# Mutating a minibinder against a STAS domain-containing protein

Our target is a STAS domain-containing protein from Planctomycetaceae.

Target sequence: MSTLQCTEPQTSLRVIELLSLPSEEIDAQFRQMEEVEIIDFGHVESVTSWFIASLAKSLLERTSSSPELQIVSTTDQVQRTLTACGLSEFIN

Starting binder sequence: SSLEAKRKFLNSFIDALVKNPGVSENSLQVFVVVFADLLEAKDVLEQLEKKREKLKKDPNASERSIRIVERLIEMFKEYVEELENQ

A model of the two together, with the target as the first chain:
Amino acid sequence: MSTLQCTEPQTSLRVIELLSLPSEEIDAQFRQMEEVEIIDFGHVESVTSWFIASLAKSLLERTSSSPELQIVSTTDQVQRTLTACGLSEFIN
Amino acid sequence: SSLEAKRKFLNSFIDALVKNPGVSENSLQVFVVVFADLLEAKDVLEQLEKKREKLKKDPNASERSIRIVERLIEMFKEYVEELENQ
Repeated sequence: MSTLQCTEPQTSLRVIELLSLPSEEIDAQFRQMEEVEIIDFGHVESVTSWFIASLAKSLLERTSSSPELQIVSTTDQVQRTLTACGLSEFIN
Repeated sequence: SSLEAKRKFLNSFIDALVKNPGVSENSLQVFVVVFADLLEAKDVLEQLEKKREKLKKDPNASERSIRIVERLIEMFKEYVEELENQ
């Protein structure tokens, strides 16, 4: 019973795993952002403008019922990109 | 990716900005910086002006929606000029 399959919403999103997917699957992952609490940039050295735009759009579409969001494990380069795009408020 | 896909994405981003009642200058900044890199400046401005005209002709469009698009045009032109001067 304790190992039964659960359909829990994803609370942590690993960006490195997203970057390995086709663009259309990345969009599907972003549509599941409502329950995400952590966006983890571990092992990510840089991101494209397309990815940042997709992320930002999904953040604009989150409802007030979504949990607080944190962006973690960013390199200096990723932090500069996020800051230049006005997303620094989420960086921990 | 094709130019048409980028234009559709740009327009969907504008719609998300207009729809969000809590949109901030930071959200507009994301648009400006990202789309200055993703598309030719001429293309971005053309799409913004088309949206502005569409909203001005739409009797159901809010004054707020028009002001957001006008602010984006203003910020985008300033940002592109800054890039060209670097």

Every structure and binding change that follows is a computed prediction, with nothing measured at the bench.

## F9S + D37Q

We begin with the starting design as our reference. In binder helix 1, F9 rests against target W50, A53, S54 and K57, while D37 in helix 2 hydrogen-bonds to target S49. The predicted binding outcome, against the reference, is a loss. No reliable pose emerges. Serine plausibly leaves the aromatic ring's space unfilled, though D37Q may contribute.

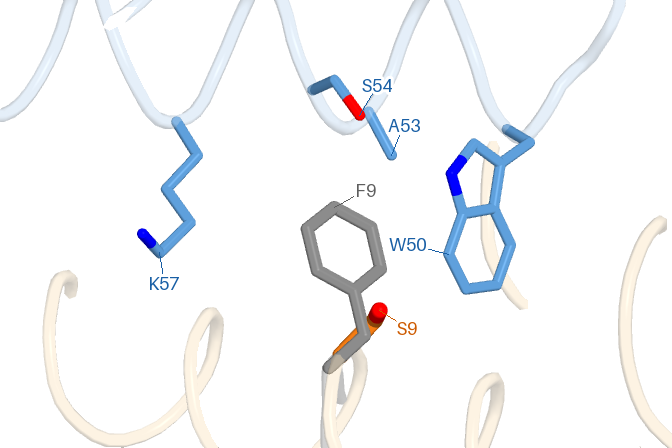
F9S overlaid on the reference pose near target W50, A53, S54 and K57, with the old side chain gray, the new one orange and target residues blue. Dashes in these pictures mark polar contacts in a single prediction; the text goes by what most predictions agree on, which may be fewer bonds.

## F13W + V33M

Binder F13, in helix 1, lies across target A53, A56, K57 and L60, and V33 in helix 2 touches target C85. The prediction reads as probably a worse binder. Its placement is uncertain, but both replacements are larger, so crowding is a reasonable guess.

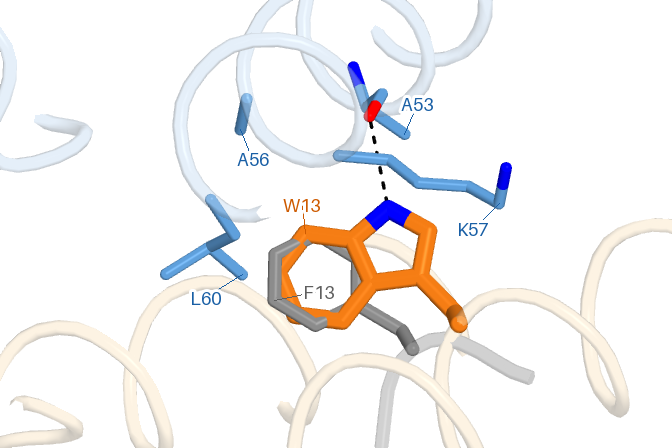
F13W beside target A53, A56, K57 and L60.

## S12K

Now take S12 in binder helix 1, which only grazes target K57. The computed verdict is an impaired binder. We have no dependable structure, but a lysine this close to target K57 could bring like charges together.

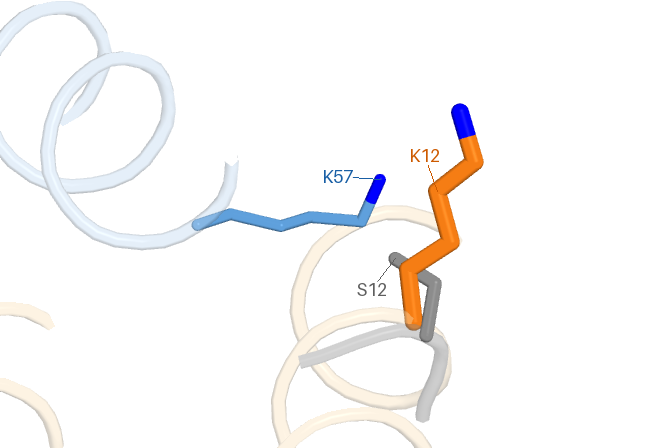
S12K overlaid on the reference pose beside target K57.

## S12Y + N20W

The same serine changes along with binder loop residue N20, which hydrogen-bonds to the backbone of target L60. The pair appears highly detrimental to predicted binding. The pose is unresolved. Large rings may fit poorly at these small polar sites, though we cannot say which matters more.

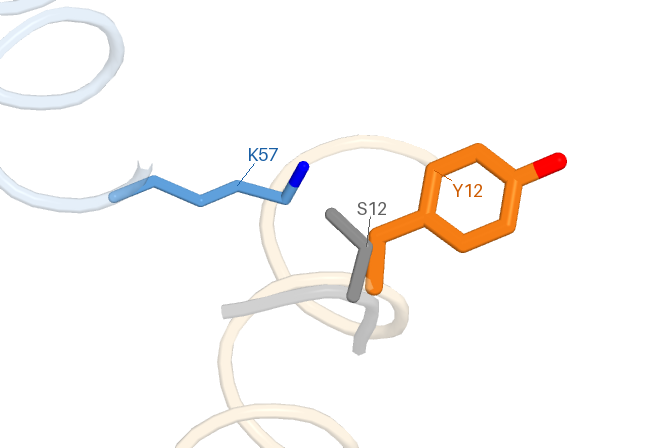
S12Y on the reference pose, next to target K57.

## L17E + N26E + V34E

Binder L17, in helix 1, touches target L60. In helix 2, N26 skims target C85, G86 and E89, and V34 sits against target S49, I52 and A53. Relative to the reference, the modelled outcome is a large loss, with no trustworthy pose. A likely cost is burying negative charge where leucine and valine supply nonpolar packing.

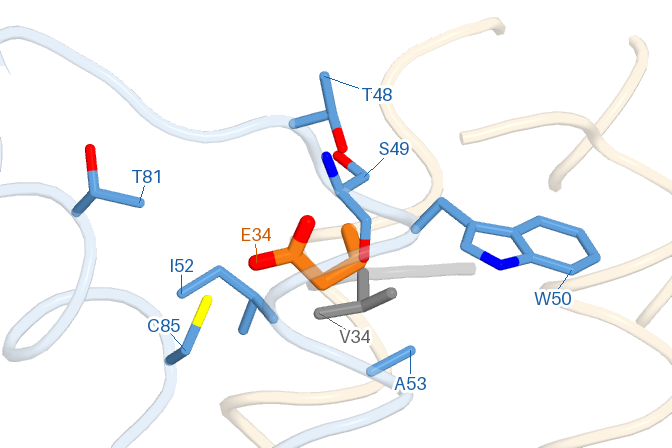
V34E on the reference pose, with target residues including S49, I52, A53 and C85.

## N20R + L38N

Here binder N20, bonded to the backbone of target L60, changes with helix 2 residue L38, which leans on target S49 and W50. By the prediction, this is probably a neutral change.

Binder R20 keeps the backbone bond and packs against target L60, while N38 hydrogen-bonds to target S49 and still touches W50. Binder N26 and F35 also reach target G86 and W50, respectively. The new contacts may simply replace what is given up, and we keep the reference.

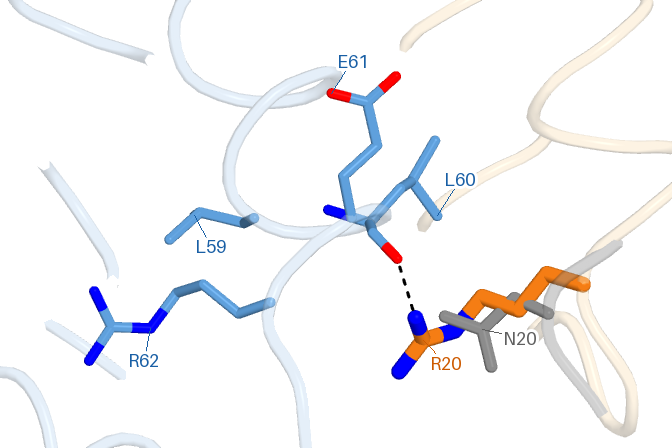
N20R beside target L59, L60, E61 and R62.

## V30I + V34Y

Both valines belong to binder helix 2. V30 nestles against target A56, C85, G86 and L87, and V34 against target S49, I52 and A53. Our predicted verdict is an impaired binder. Without a settled pose, we can only suspect that this helix lies too close to the target for added bulk.

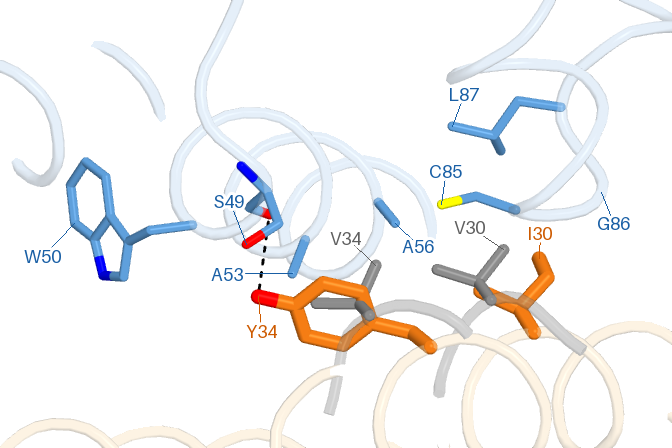
V30I and V34Y among target S49, W50, A53, A56, C85, G86 and L87.

## S27F

Also in binder helix 2, S27 makes only glancing contact with target L60. The mutation appears strongly beneficial to predicted binding.

The new ring lies against target A56, L59, L60 and F90, probably covering a hydrophobic patch that serine cannot fill. Binder N26 and Q29 gain hydrogen bonds to the backbones of target G86 and A84, respectively, and binder N20 settles against target L60. This variant becomes the reference.

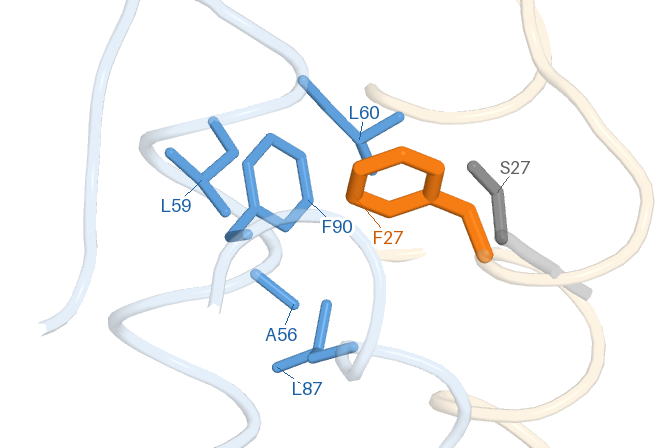
S27F with target A56, L59, L60, L87 and F90.

## F9I + A16I + L17R

Back in binder helix 1, F9 now touches target W50, A53 and S54, while A16 and L17 meet target L60. The computed outcome against our new reference is a large loss. No convincing pose accompanies it. Arginine may suit the target's leucine poorly, but either isoleucine could also disturb the fit.

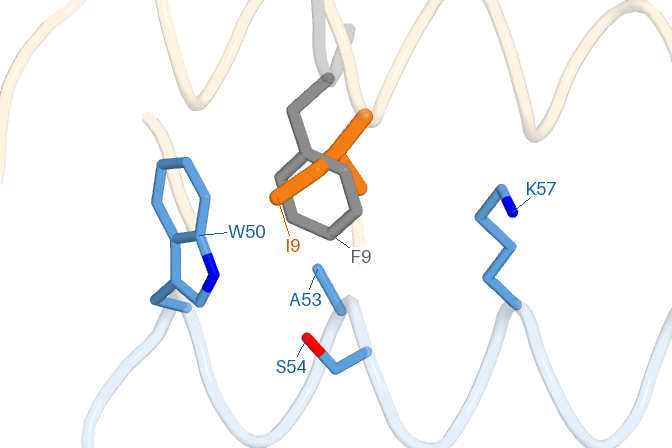
F9I on the reference pose near target W50, A53, S54 and K57.

## F9Y + V30F + V33L

This variant enlarges binder F9, on the target's W50 patch, and binder V33, on target C85. It also enlarges binder V30, which touches target A56 and L87 and shares a backbone-to-backbone hydrogen bond with C85. The prediction is probably a much worse binder. The geometry is uncertain, though a ring at position 30 could wedge the surfaces apart.

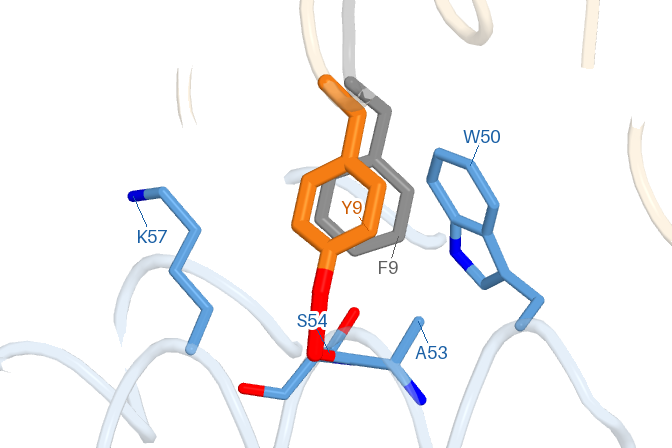
F9Y beside target W50, A53, S54 and K57.

## F9M + G22R + K51L

Binder F9 contacts target W50, A53 and S54, whereas the binder's loop residue G22 and helix 3 residue K51 have no lasting target contact. The modelled verdict is an improved binder.

M9 keeps those partners and adds target K57, to which binder S12 now hydrogen-bonds. Binder R22 just brushes target S64, and L51 stays off the interface. Flexible methionine may follow this surface better than a ring, although this variant alone cannot assign credit. All three mutations enter the reference.

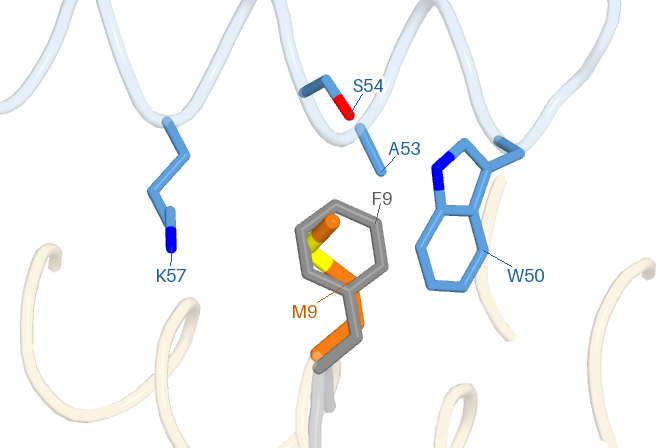
F9M with target W50, A53, S54 and K57.

## R7I + L38M

R7 in binder helix 1 has no regular partner on the target, and binder L38 touches target S49 and W50. The pair appears inconsequential for predicted binding. I7 remains uninvolved, M38 keeps leucine's partners, and binder F27 picks up target L87. One nonpolar chain seems to stand in for another at position 38, and the reference stays.

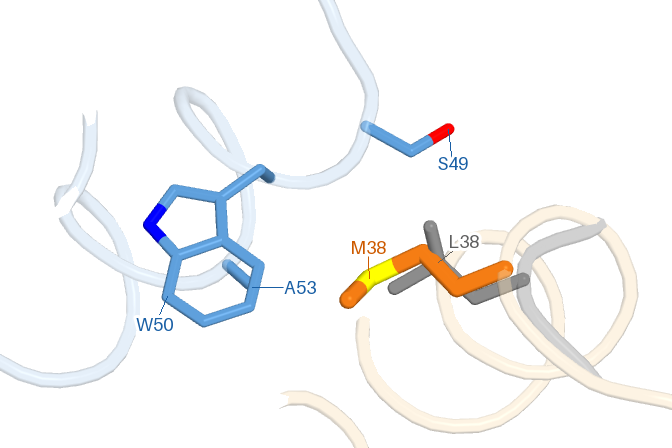
L38M beside target S49, W50 and A53.

## S1P + N20S

At the binder's N-terminus, S1 now touches target W50, while binder N20 packs against target L60 and bonds to its backbone. Compared with the reference, the predicted outcome is a gain.

P1 touches target S23 as well as W50, and S20 preserves the contacts with target L60. Binder R22 now leans on target R62 and bonds to the backbone of T63. Binder N26 trades its hydrogen bond to target G86 for one to E89, and binder K6 leaves target W50. Proline's packing or a resettled loop could be responsible, and we carry both mutations forward.

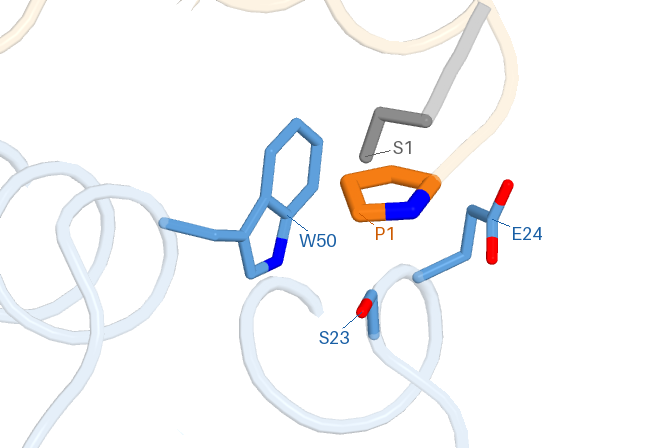
S1P near target S23, E24 and W50.

## A16G + F35A

Binder A16 rests on target L60, and F35 in helix 2 scarcely reaches target A53. We read the prediction as probably a far worse binder.

G16 hardly meets target L60, and A35 has no persistent contact. Binder L38 loses target W50, although binder K6 regains it. Glycine may loosen helix 1, and removing the ring may weaken the binder's own packing.

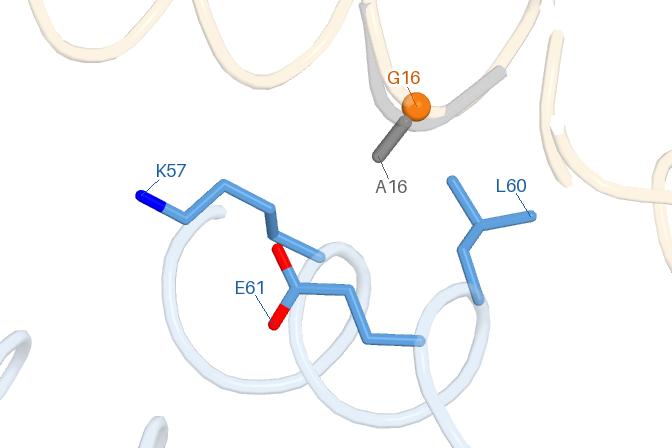
A16G beside target K57, L60 and E61.

## Q29R

In the current reference, Q29 of binder helix 2 only skims target A84, C85 and G86. The computed verdict is an equivalent binder. R29 bonds to the backbone of target A84 and lies against C85, so the added contacts do not explain the flat result. We keep glutamine.

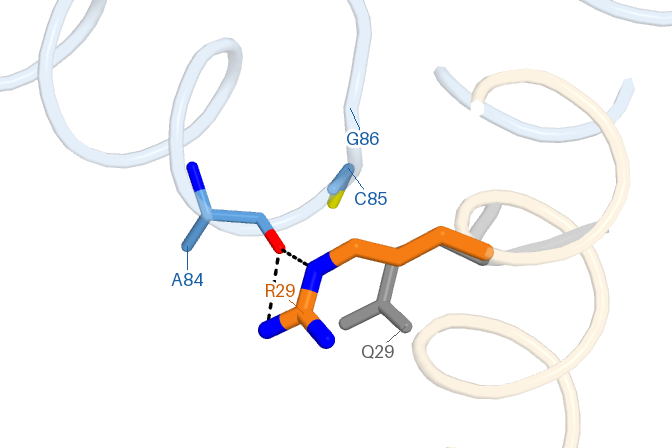
Q29R with target A84, C85 and G86.

## F13D + L17R + L38Q

Binder F13 covers target A53, A56, K57 and L60, L17 adjoins target L60, and L38 meets target S49 and W50. The combination appears severely detrimental to modelled binding, and no pose is credible. Since position 38 accepts polar asparagine in an earlier variant, the charges on helix 1's nonpolar face are the likelier cause.

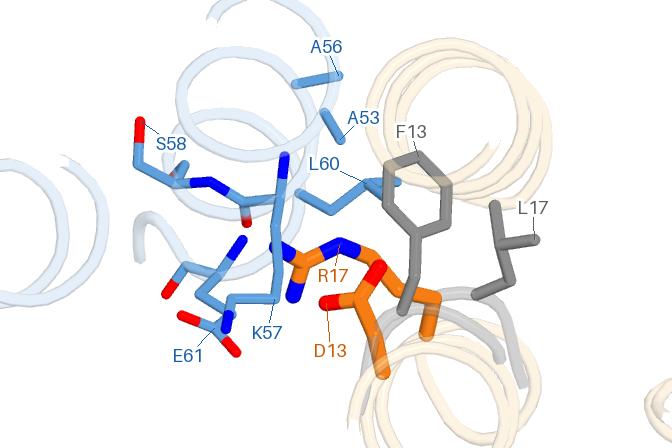
F13D and L17R on the reference pose, with target residues including A53, A56, K57 and L60.

## A16G + F27L

Binder A16, on target L60, now changes together with F27, which spans target A56, L59, L60 and F90. The expected binding outcome against the reference is a loss.

L27 retains only target L60, which G16 merely grazes, and binder R22 loses its bonds to the backbones of target R62 and T63. Leucine seems too small for the patch, though glycine may share the blame.

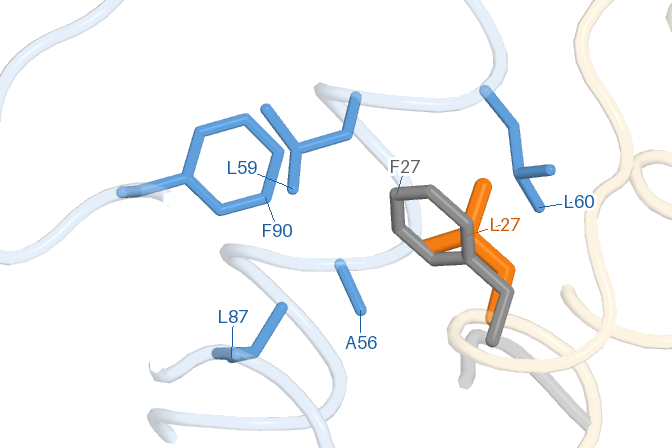
F27L with target A56, L59, L60, L87 and F90.

## V30W

Binder V30 fits against target A56, G86 and L87, its backbone bonded to that of C85. The computation points to what is probably a much worse binder.

W30 reaches target I52, A53, A56, C85 and L87. But look at the rest of the binder: F27 loses target L59, R22 stops packing against target R62, and N26 loses its bond to target E89. The bulky ring probably displaces its neighbours, consistent with the other variants that enlarge this position.

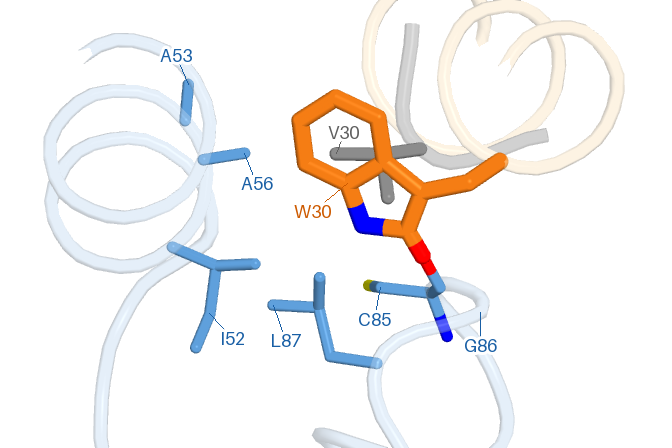
V30W among target I52, A53, A56, C85, G86 and L87.

## M9F

Here we restore phenylalanine at binder M9, which by now touches target D27, W50, A53, S54 and K57. The predicted verdict is an impaired binder.

The ring keeps only target W50, A53 and S54, while binder A5 loses target W50 and binder V30 loses target G86. With position 9 isolated, we can credit methionine itself in this background, probably for its flexible reach.

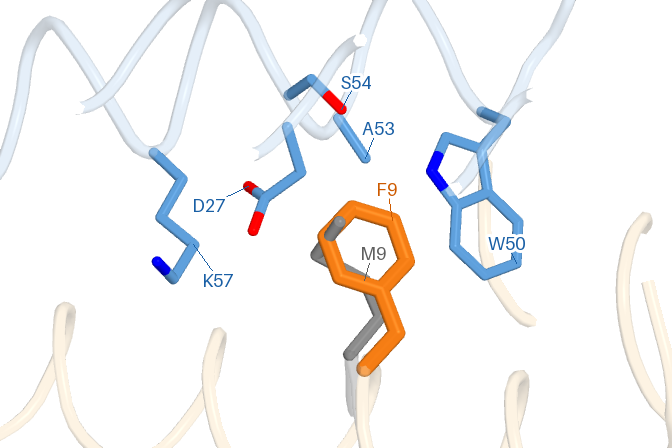
M9F beside target D27, W50, A53, S54 and K57.

## S1P + F9M + N20S + G22R + S27F + K51L

These mutations make up the best design overall, which has a confidently modelled interface and is predicted to bind far better than the start.

Final binder sequence: PSLEAKRKMLNSFIDALVKSPRVSENFLQVFVVVFADLLEAKDVLEQLEKLREKLKKDPNASERSIRIVERLIEMFKEYVEELENQ

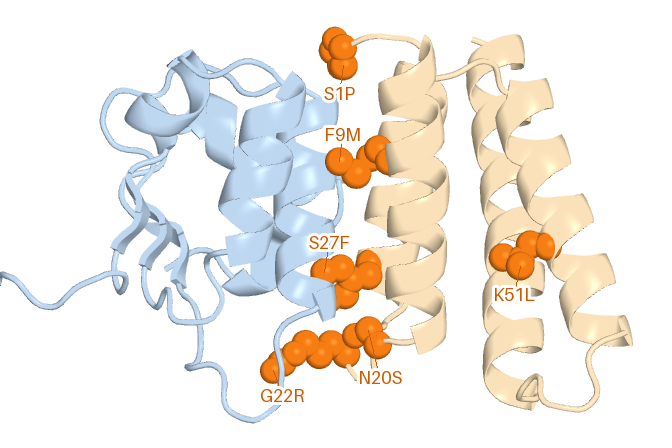
The whole final complex, with the target pale blue, the binder pale orange and side chains that differ from the start as orange spheres.

So what does this target want? The predictions favor two binder helices with a closely fitted, mostly nonpolar face. The clearest preferences are phenylalanine at binder position 27, over target A56, L59, L60 and F90, methionine at 9, along target W50 to K57, and a compact valine at 30. Binder F13, A16, L17, V33 and V34 continue that face, although the case for keeping them rests on combined mutations.

Around it, the favored design hydrogen-bonds binder S12 to target K57, N26 to target E89, D37 to target S49, and S20 and R22 to the target backbone. Binder P1 adds packing on target S23 and W50, but P1, S20, R22 and L51 are supported only in combination. Positions 29 and 38 show some latitude.

The predictions argue against charges on the nonpolar face, lysine at binder position 12, extra bulk where valines meet the target, and combinations that trim A16 to glycine. They favor adding size where a hydrophobic patch lies uncovered, and keeping side chains compact where the surfaces already meet.